Mutating a minibinder against a CDGP domain-containing protein

A tyrosine lay on one of the strands of the target, a CDGP domain-containing protein, offering a broad aromatic ring for packing. The site around it mixed nonpolar side chains with polar and charged ones.

The target sequence was: MVSRRLKAALAAVAMTAAGALATAPTASADEIAGCKTELWILWGSNTRTLCDTPRRADGSWTRYREFWSPSYYKSFTCTTYGGRYYASTSCDGGYVVPRRSKGIEVYPVTDATVLHDEPGWLG

The starting minibinder, 83 residues long, was: SLLEGYSPEQKQAILDMLGRIFARRVLEELPPDEESEEAIDERIEALVARYAGNLSPEERETLKRLIRKYAREILRERAAARQ

Backbone model:
């Protein structure tokens, strides 16, 4: 009785809010079962993606780990240096820098060997 | 070895997962105007050679086929989203 009326009202509001949150940009990286993508904040724009296989009989699994940087627009910038005889100008930017992988590792892992800053089994 | 200790069904599921991952990497590293079949195939060969050396020749060919399949699916989805 009361819970049905509350569920209906909350469900309508929750569906709208959940629908908006479910369309967030990070959802595409999470579409692959067993994967998780997080910002790796220590050095700025780095990002970490982890993907896990099913567990083996002994409880171990294989983990894919990639550190990468998202694409961005690199602003056009010029720097002028004075030389003994005349100035030198160097310009760069004004284009989109594509996504860059900084490294991929694929390695066996167990609950005992998972790093402290990584989640457990993602499956 | 990447697939040691898995059943045949699990090995197929892992190859499918890797195919989906690498398909995204192939397309994200190509310029938008250079997504030809030849450019995609060249990138696929490079990624598989670098990261899938521990697979058998048959498993590597299966992985390449899956990468190409999912790359085409992603391109179709992107084209539809522009509508």
């Amino acid at each position: 009785m009361v819970s049905r009326r509350l569920k209906a009202a909350l469900a309508a509001v929750a569906m709208t809010a959940a629908g908006a949150l479910a369309t967030a940009p990070t959802a595409s990286a999470d579409e692959i079962a067993g994967c998780k993508t997080e910002l790796w904040i220590l050095w700025g724009s780095n990002t970490r993606t982890l993907c896990d296989t099913p567990r083996r009989a002994d409880g171990s699994w294989t983990r894919y780990r990639e550190f990468w940087s998202p694409s961005y627009y690199k602003s056009f910038t010029c720097t002028t240096y004075g030389g003994r005889y005349y100035a030198s100008t160097s310009c760069d930017g004004g284009y989109v820098v594509p996504r860059r992988s900084k490294g991929i590792e694929v390695y066996p892992v167990t609950d005992a060997t998972v790093l402290h800053d990584e989640p457990g089994w993602l499956g | 070895s990447l697939l040691e200790g898995y059943s045949p069904e699990q090995k197929q599921a892992i190859l499918d997962m890797l195919g989906r991952i690498f398909a995204r990497r192939v397309l994200e590293e190509l310029p938008p105007d250079e997504e030809s079949e030849e450019a995609i195939d060249e990138r696929i060969e490079a990624l598989v050679a670098r990261y899938a050396g521990n697979l058998s020749p048959e498993e590597r060919e299966t992985l390449k086929r899956l990468i190409r399949k999912y790359a085409r699916e992603i391109l179709r989805e992107r084209a539809a989203a522009r509508q």

All structures and binding effects described here were computed, and only experiments could confirm them. The binder had three helices and met the target mainly through helix 1 and the loop before it. Each mutant was made from the working design, meaning the best binder so far, and compared with it.

The first mutant was L2F+I14V+R20W. In the binder's opening loop, L2 rested on target V106, while in helix 1, I14 touched target T53 and P54 and R20 lay against target I32. The predicted consequence was weakened binding, and the starting design was retained. The mutant could not be placed reliably on the target. Two bulkier rings may have crowded the site, or valine may have left a gap.

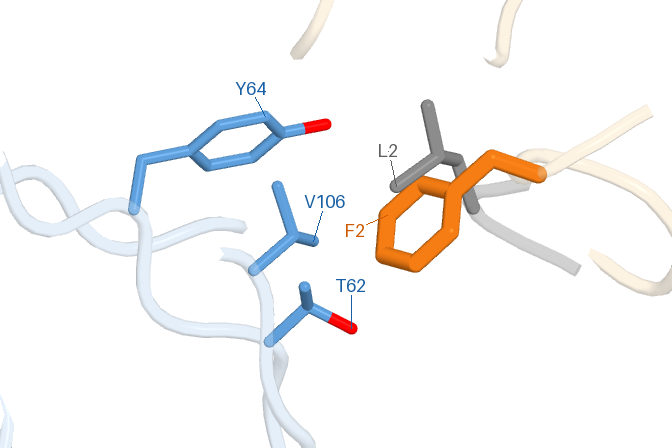
L2F is shown near target T62, Y64 and V106, with the old side chain gray, the new one orange and target residues blue. In every panel, a dashed line is a polar contact in that particular model; the discussion ignores those that don't recur across predictions.

R82A changed an arginine in helix 3 that had no lasting contact with the target. Predicted binding stayed about level, and the mutation was not kept. The alanine made no steady contact either, as suited a position away from the interface.

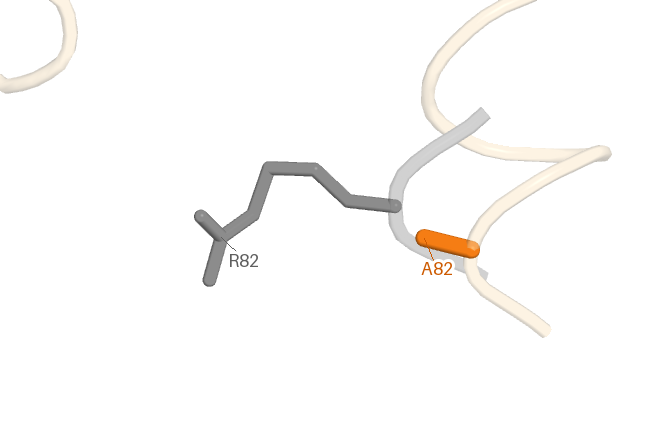
R82A is shown with no target residue close enough to draw.

In I21L+E38A, the helix 1 isoleucine had touched target C51 and Y64, whereas E38 in helix 2 had no steady partner on the target. The modelled complex bound far more tightly, and this mutant became the working design. L21 lay against target C51 and I104, and A38 stayed out of contact. Leucine branches farther from the backbone than isoleucine, which may have suited both the helix and this nonpolar patch, though neither mutation was tested alone.

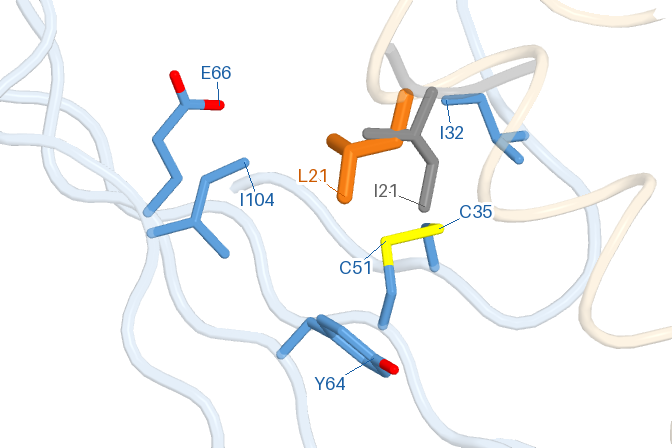
I21L is shown among target C35, C51, Y64 and I104.

Y6L replaced a tyrosine in the opening loop that packed against target T53, P54 and R56 and formed hydrogen bonds to T53 and the P54 backbone. Computed binding was far worse than that of the working design, and the mutation was dropped. No dependable bound arrangement emerged. Leucine has neither a flat ring nor a hydroxyl, so it probably could not reproduce that combination of packing and hydrogen bonding.

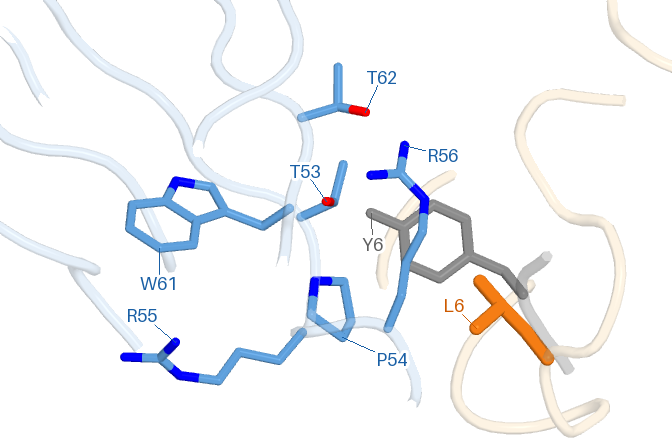
Y6L is overlaid on the earlier pose beside target T53, P54 and R56.

Y6H+L18Y+E28A changed the same tyrosine along with two helix 1 residues. L18 touched target Y64, and E28 formed a salt bridge with target R99 and a hydrogen bond to the backbone of target S101. Versus the working design, the mutant was predicted to bind far worse and was discarded. Its placement was uncertain. A shorter reach at position 6, crowding at 18 and the lost charge at 28 could each have contributed.

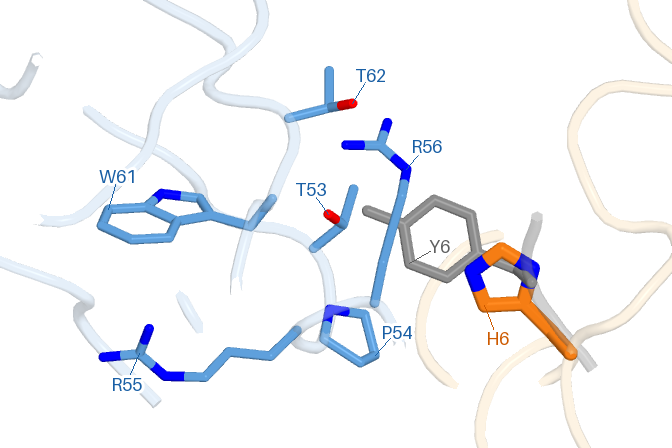
Y6H is overlaid on the earlier pose near target T53, P54 and R56.

L2A+L21S replaced two leucines. L2 touched target V106 and made backbone hydrogen bonds to target R56 and T62, while L21 sat against target C51 and I104. The pair was expected to lower affinity sharply and was not adopted. No convincing complex was found. Both mutations removed nonpolar surface, and a small polar serine seemed a poor match for the patch that L21 had covered.

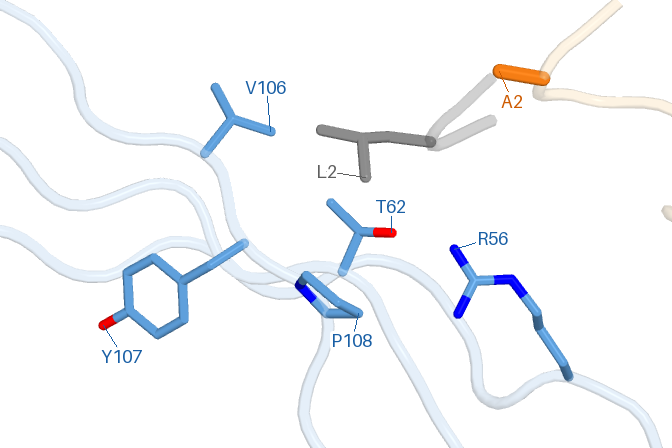
L2A is laid onto the earlier pose with target R56, T62 and V106.

E28R reversed the charge of the glutamate that paired with target R99 and reached the target backbone at S101. The computed consequence was greatly weakened binding, so the glutamate stayed. Although no reliable structure resulted, the likely cause was that an attraction to R99 had become a repulsion between two arginines.

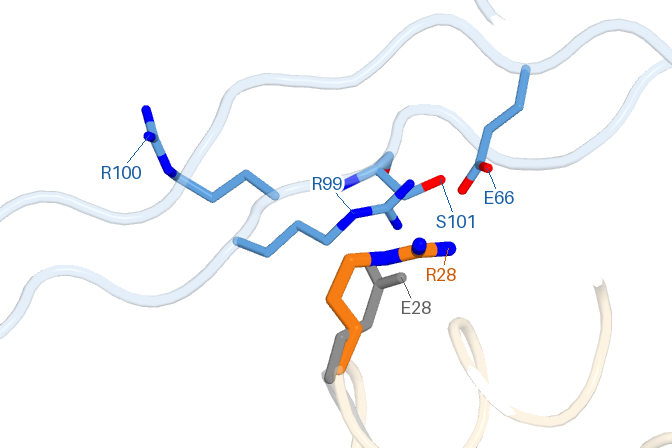
E28R is laid onto the earlier pose with target E66, R99 and S101.

R20M altered the helix 1 arginine that leaned on target I32. Predicted binding dropped steeply, and the arginine was retained. The mutant had no well-defined position on the target. Methionine can also pack against isoleucine, so that contact did not explain the loss.

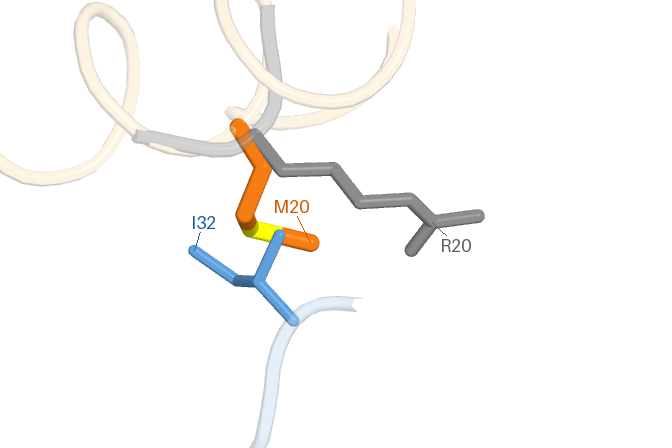
R20M is overlaid on the earlier pose next to target I32.

L2W+E4Q+R20W combined two mutations in the opening loop with one in helix 1. L2 rested on target V106 and made backbone hydrogen bonds to target R56 and T62, E4 made another to R56, and R20 touched target I32. The complex was modelled as binding far less tightly, and none of the mutations was kept. The bound geometry was unresolved. Glutamine could in principle have preserved a bond made through the backbone, so the bulky tryptophans were the likelier cause, though their effects could not be separated.

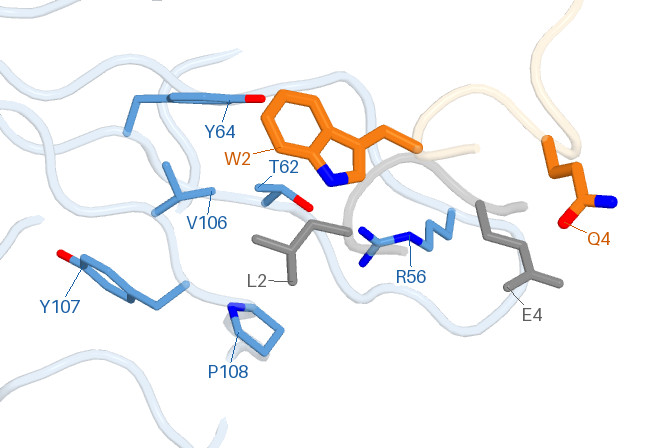
L2W and E4Q are overlaid on the earlier pose near target R56, T62 and V106.

M17V+R25E made two changes in helix 1. M17 lay across target C35, C51 and D52, while R25 by then only grazed target E66, S101 and G103. Predicted binding was far worse than that of the working design, and the mutant was set aside without a trustworthy pose. Valine may have been too short to replace methionine, and the new glutamate may have been repelled by target E66.

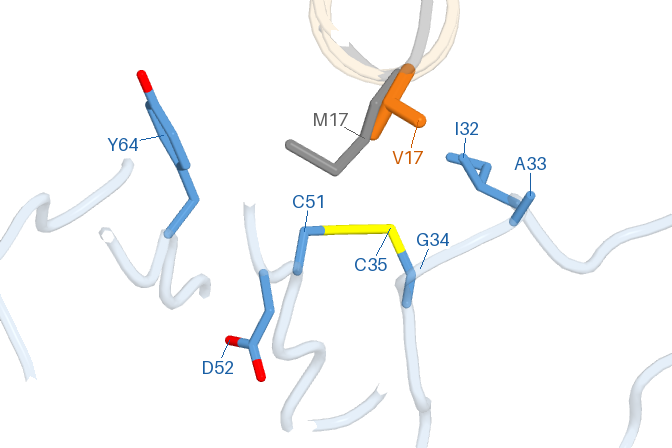
M17V is laid onto the earlier pose with target C35, C51 and D52.

L18A changed the helix 1 leucine that rested on the target tyrosine, Y64. Versus the working design, it was computed to bind far worse, and the leucine remained. The mutant settled into no clear position. Alanine suits a helix well, so the loss probably came from the missing side-chain bulk, with a lone methyl group unable to cover the ring as leucine had.

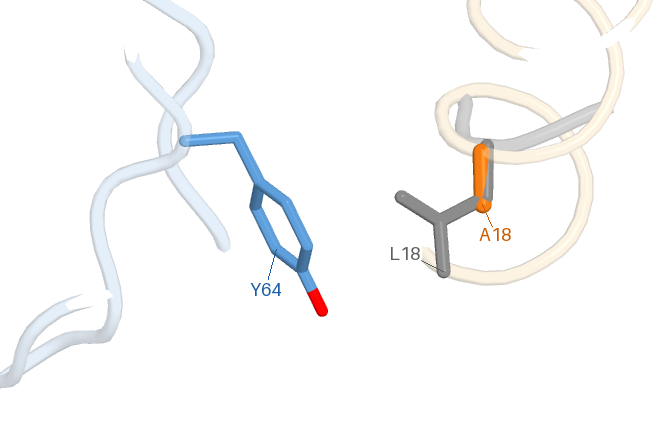
L18A is overlaid on the earlier pose beside target Y64.

L21I+G53P put isoleucine back where leucine touched target C51 and I104, and replaced a binder loop glycine that had no lasting target contact. The pair was expected to lower affinity and was not carried forward. I21 met target C35, C51 and Y64 but not I104, and the proline stayed off the interface. Elsewhere, binder L18 lost its contact with target Y64, and binder F22 lost its contact with target I104. The different branching may have disturbed the packing of neighboring residues, although the proline could also have played a part.

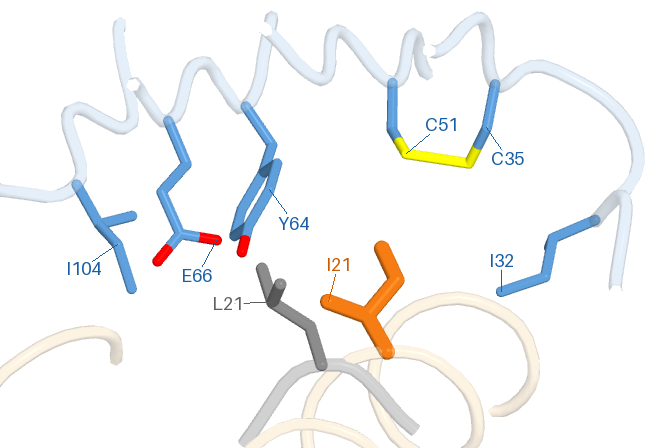
L21I is shown among target C35, C51, Y64 and I104.

R25Q put a neutral amide in place of the arginine that brushed target E66, S101 and G103. The predicted consequence was strengthened binding, and the mutant became the working design. Q25 formed a hydrogen bond to target S101. Next to it, binder R24 gave up a hydrogen bond to the backbone of target D30 and gained a salt bridge with target E66. The shorter glutamine apparently turned a loose contact into a defined one while leaving E66 free for the neighboring arginine.

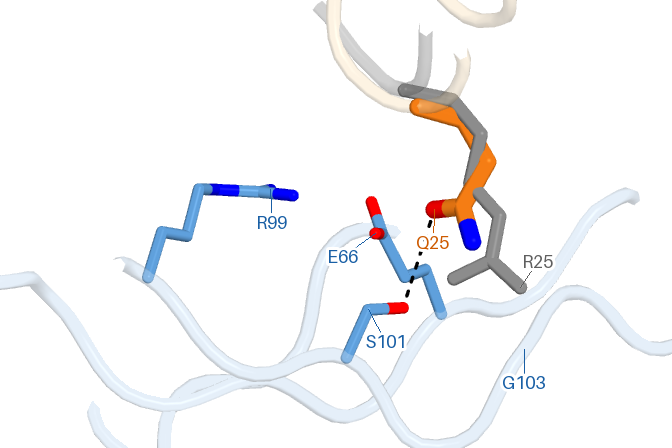
R25Q is shown with target E66, R99, S101 and G103.

L21I+R50A changed L21, which now touched target C51, Y64 and I104, together with a helix 2 arginine that had no steady target partner. Computed binding dropped steeply, and the working design was unchanged. No reliable complex was obtained. Both mutants that restored isoleucine had now fared worse, which suggested a preference for leucine at position 21, but each carried a second mutation that might have affected the binder's own fold.

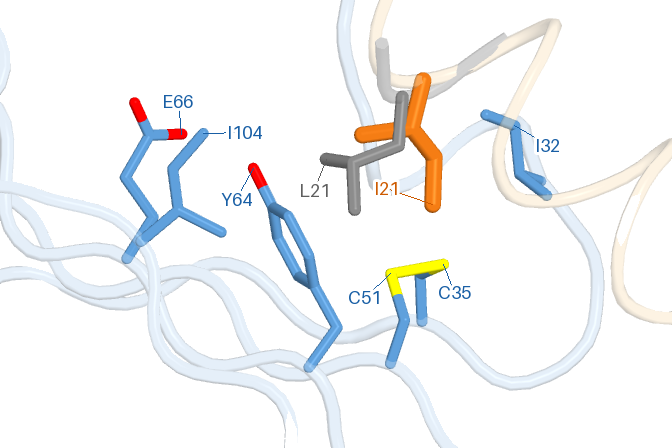
L21I is shown near target C51, Y64, E66 and I104.

F22Y+E28D added a hydroxyl to one helix 1 side chain and shortened another. F22 touched target I104. E28 lay along target R99, R100 and S101, forming a salt bridge with the first and hydrogen bonds to the backbone of the other two, and it sat near the like charge of target E66. The modelled complex bound far less tightly, and the pair was discarded. With the mutant's placement uncertain, either a hydroxyl forced against a nonpolar surface or the acid's shorter reach might have been responsible.

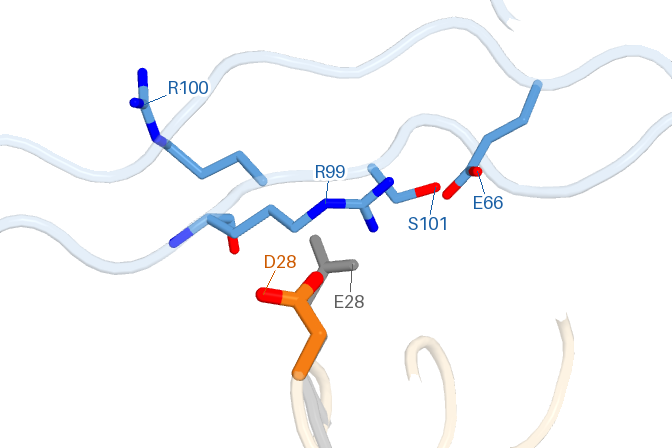
E28D is laid onto the earlier pose with target E66, R99, R100 and S101.

E28D was then made alone, changing the same glutamate beside target R99, R100 and S101. Predicted binding was better than that of the working design, and the mutation was kept. D28 held the salt bridge and packing with R99 and remained near target E66, but no longer reached R100 or S101. These contacts did not explain the gain, although a shorter side chain may give up less freedom when it forms a salt bridge. The result also pointed to F22Y as the damaging mutation in the previous mutant, perhaps because its hydroxyl fitted poorly near target I104.

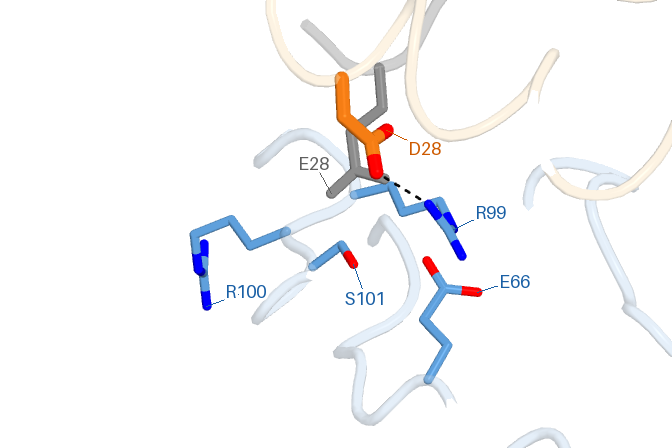
E28D is shown with target E66, R99, R100 and S101.

I14T+E37D+L47V changed the helix 1 isoleucine that touched target T53 and P54, plus two helix 2 residues without lasting target contacts. Versus the working design, the mutant was predicted to bind better, and all three mutations were carried forward. T14 touched only target T53, while D37 and V47 stayed off the interface. Binder Y6 gained packing against target T53, M17 against target I32 and F22 against target Y64, whereas binder D28 and Y51 lost packing against target R99 and V106, respectively. Helix 1 may have settled a little differently on the site, but no single mutation could be credited.

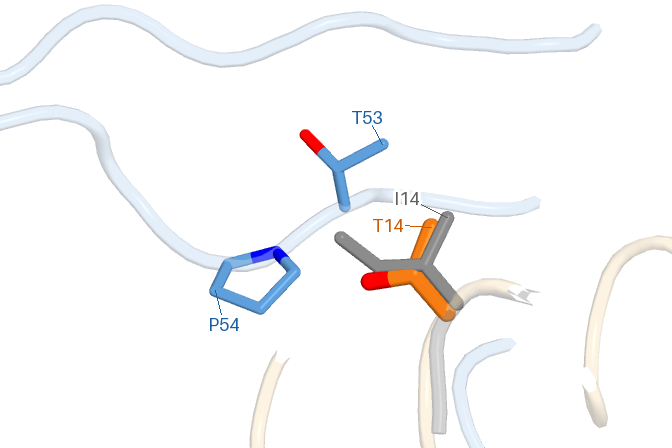
I14T is shown beside target T53 and P54.

M17R+L18E+F22V changed three residues in the middle of helix 1. M17 spanned target I32, G34, C35, C51 and D52, L18 rested on target Y64, and F22 touched target Y64 and I104. The combination was expected to lower affinity greatly and was not adopted. It yielded no dependable bound structure. Two charges on a largely nonpolar face would probably have been costly to bury, and valine offered much less surface than phenylalanine.

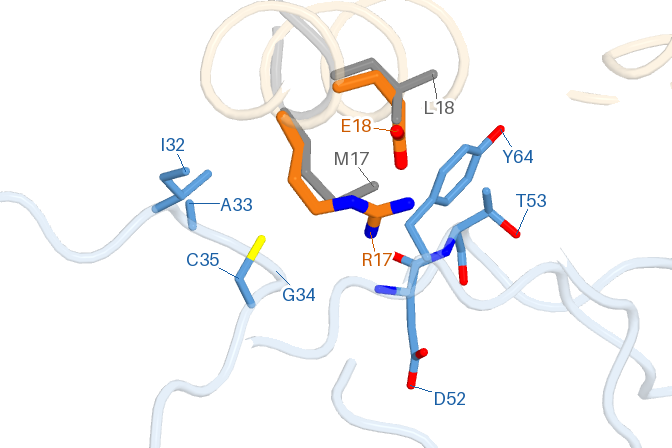
M17R and L18E are overlaid on the earlier pose near target I32, C35, D52 and Y64.

The best design overall was the working design reached with I14T+E37D+L47V, which differed from the start by I14T+I21L+R25Q+E28D+E37D+E38A+L47V. It was predicted to bind far better than the starting design, and its interface was modelled with confidence.

Its sequence was: SLLEGYSPEQKQATLDMLGRLFARQVLDELPPDEESDAAIDERIEAVVARYAGNLSPEERETLKRLIRKYAREILRERAAARQ

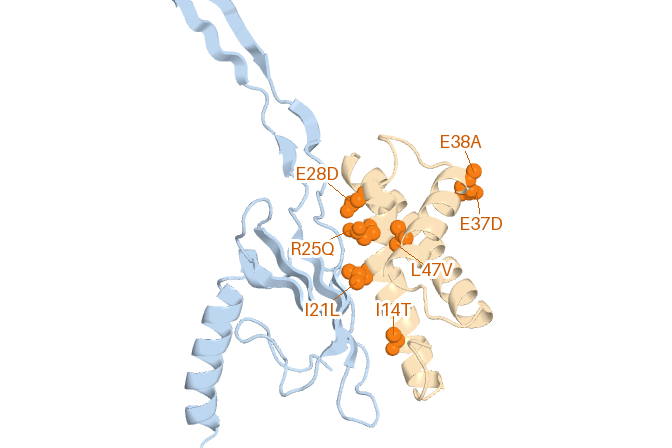
The final complex is shown with the target pale blue, the binder pale orange and the side chains that differ from the start as orange spheres.

Taken together, the predictions favored a binder helix with a nonpolar center and polar edges. At the center, they favored a long, flexible methionine at binder position 17 across target I32, C35 and C51, leucine at 18 on target Y64, leucine at 21 among target C51, Y64 and I104, and phenylalanine at 22 against the last two. Binder Y51 added packing and a hydrogen bond to the backbone at target I104, but was never mutated.

At one edge, the predictions favored tyrosine at binder position 6, which both packed and hydrogen bonded at target T53 and P54, with leucine retained at 2 and a small threonine accepted at 14. At the other, they favored a neutral glutamine at 25 reaching target S101 and E66, and an acid at 28, preferably aspartate, paired with target R99. Binder R24 supplied a salt bridge to target E66, and arginine was preferred at 20 for reasons the contacts left unclear.

The clearest things to avoid, by these predictions, were leucine at binder position 6, alanine at 18, methionine at 20, tyrosine at 22 and a positive charge at 28. Mutants with several changes also argued, less directly, against large rings or alanine at 2, isoleucine or serine at 21, and short or charged side chains in the nonpolar center.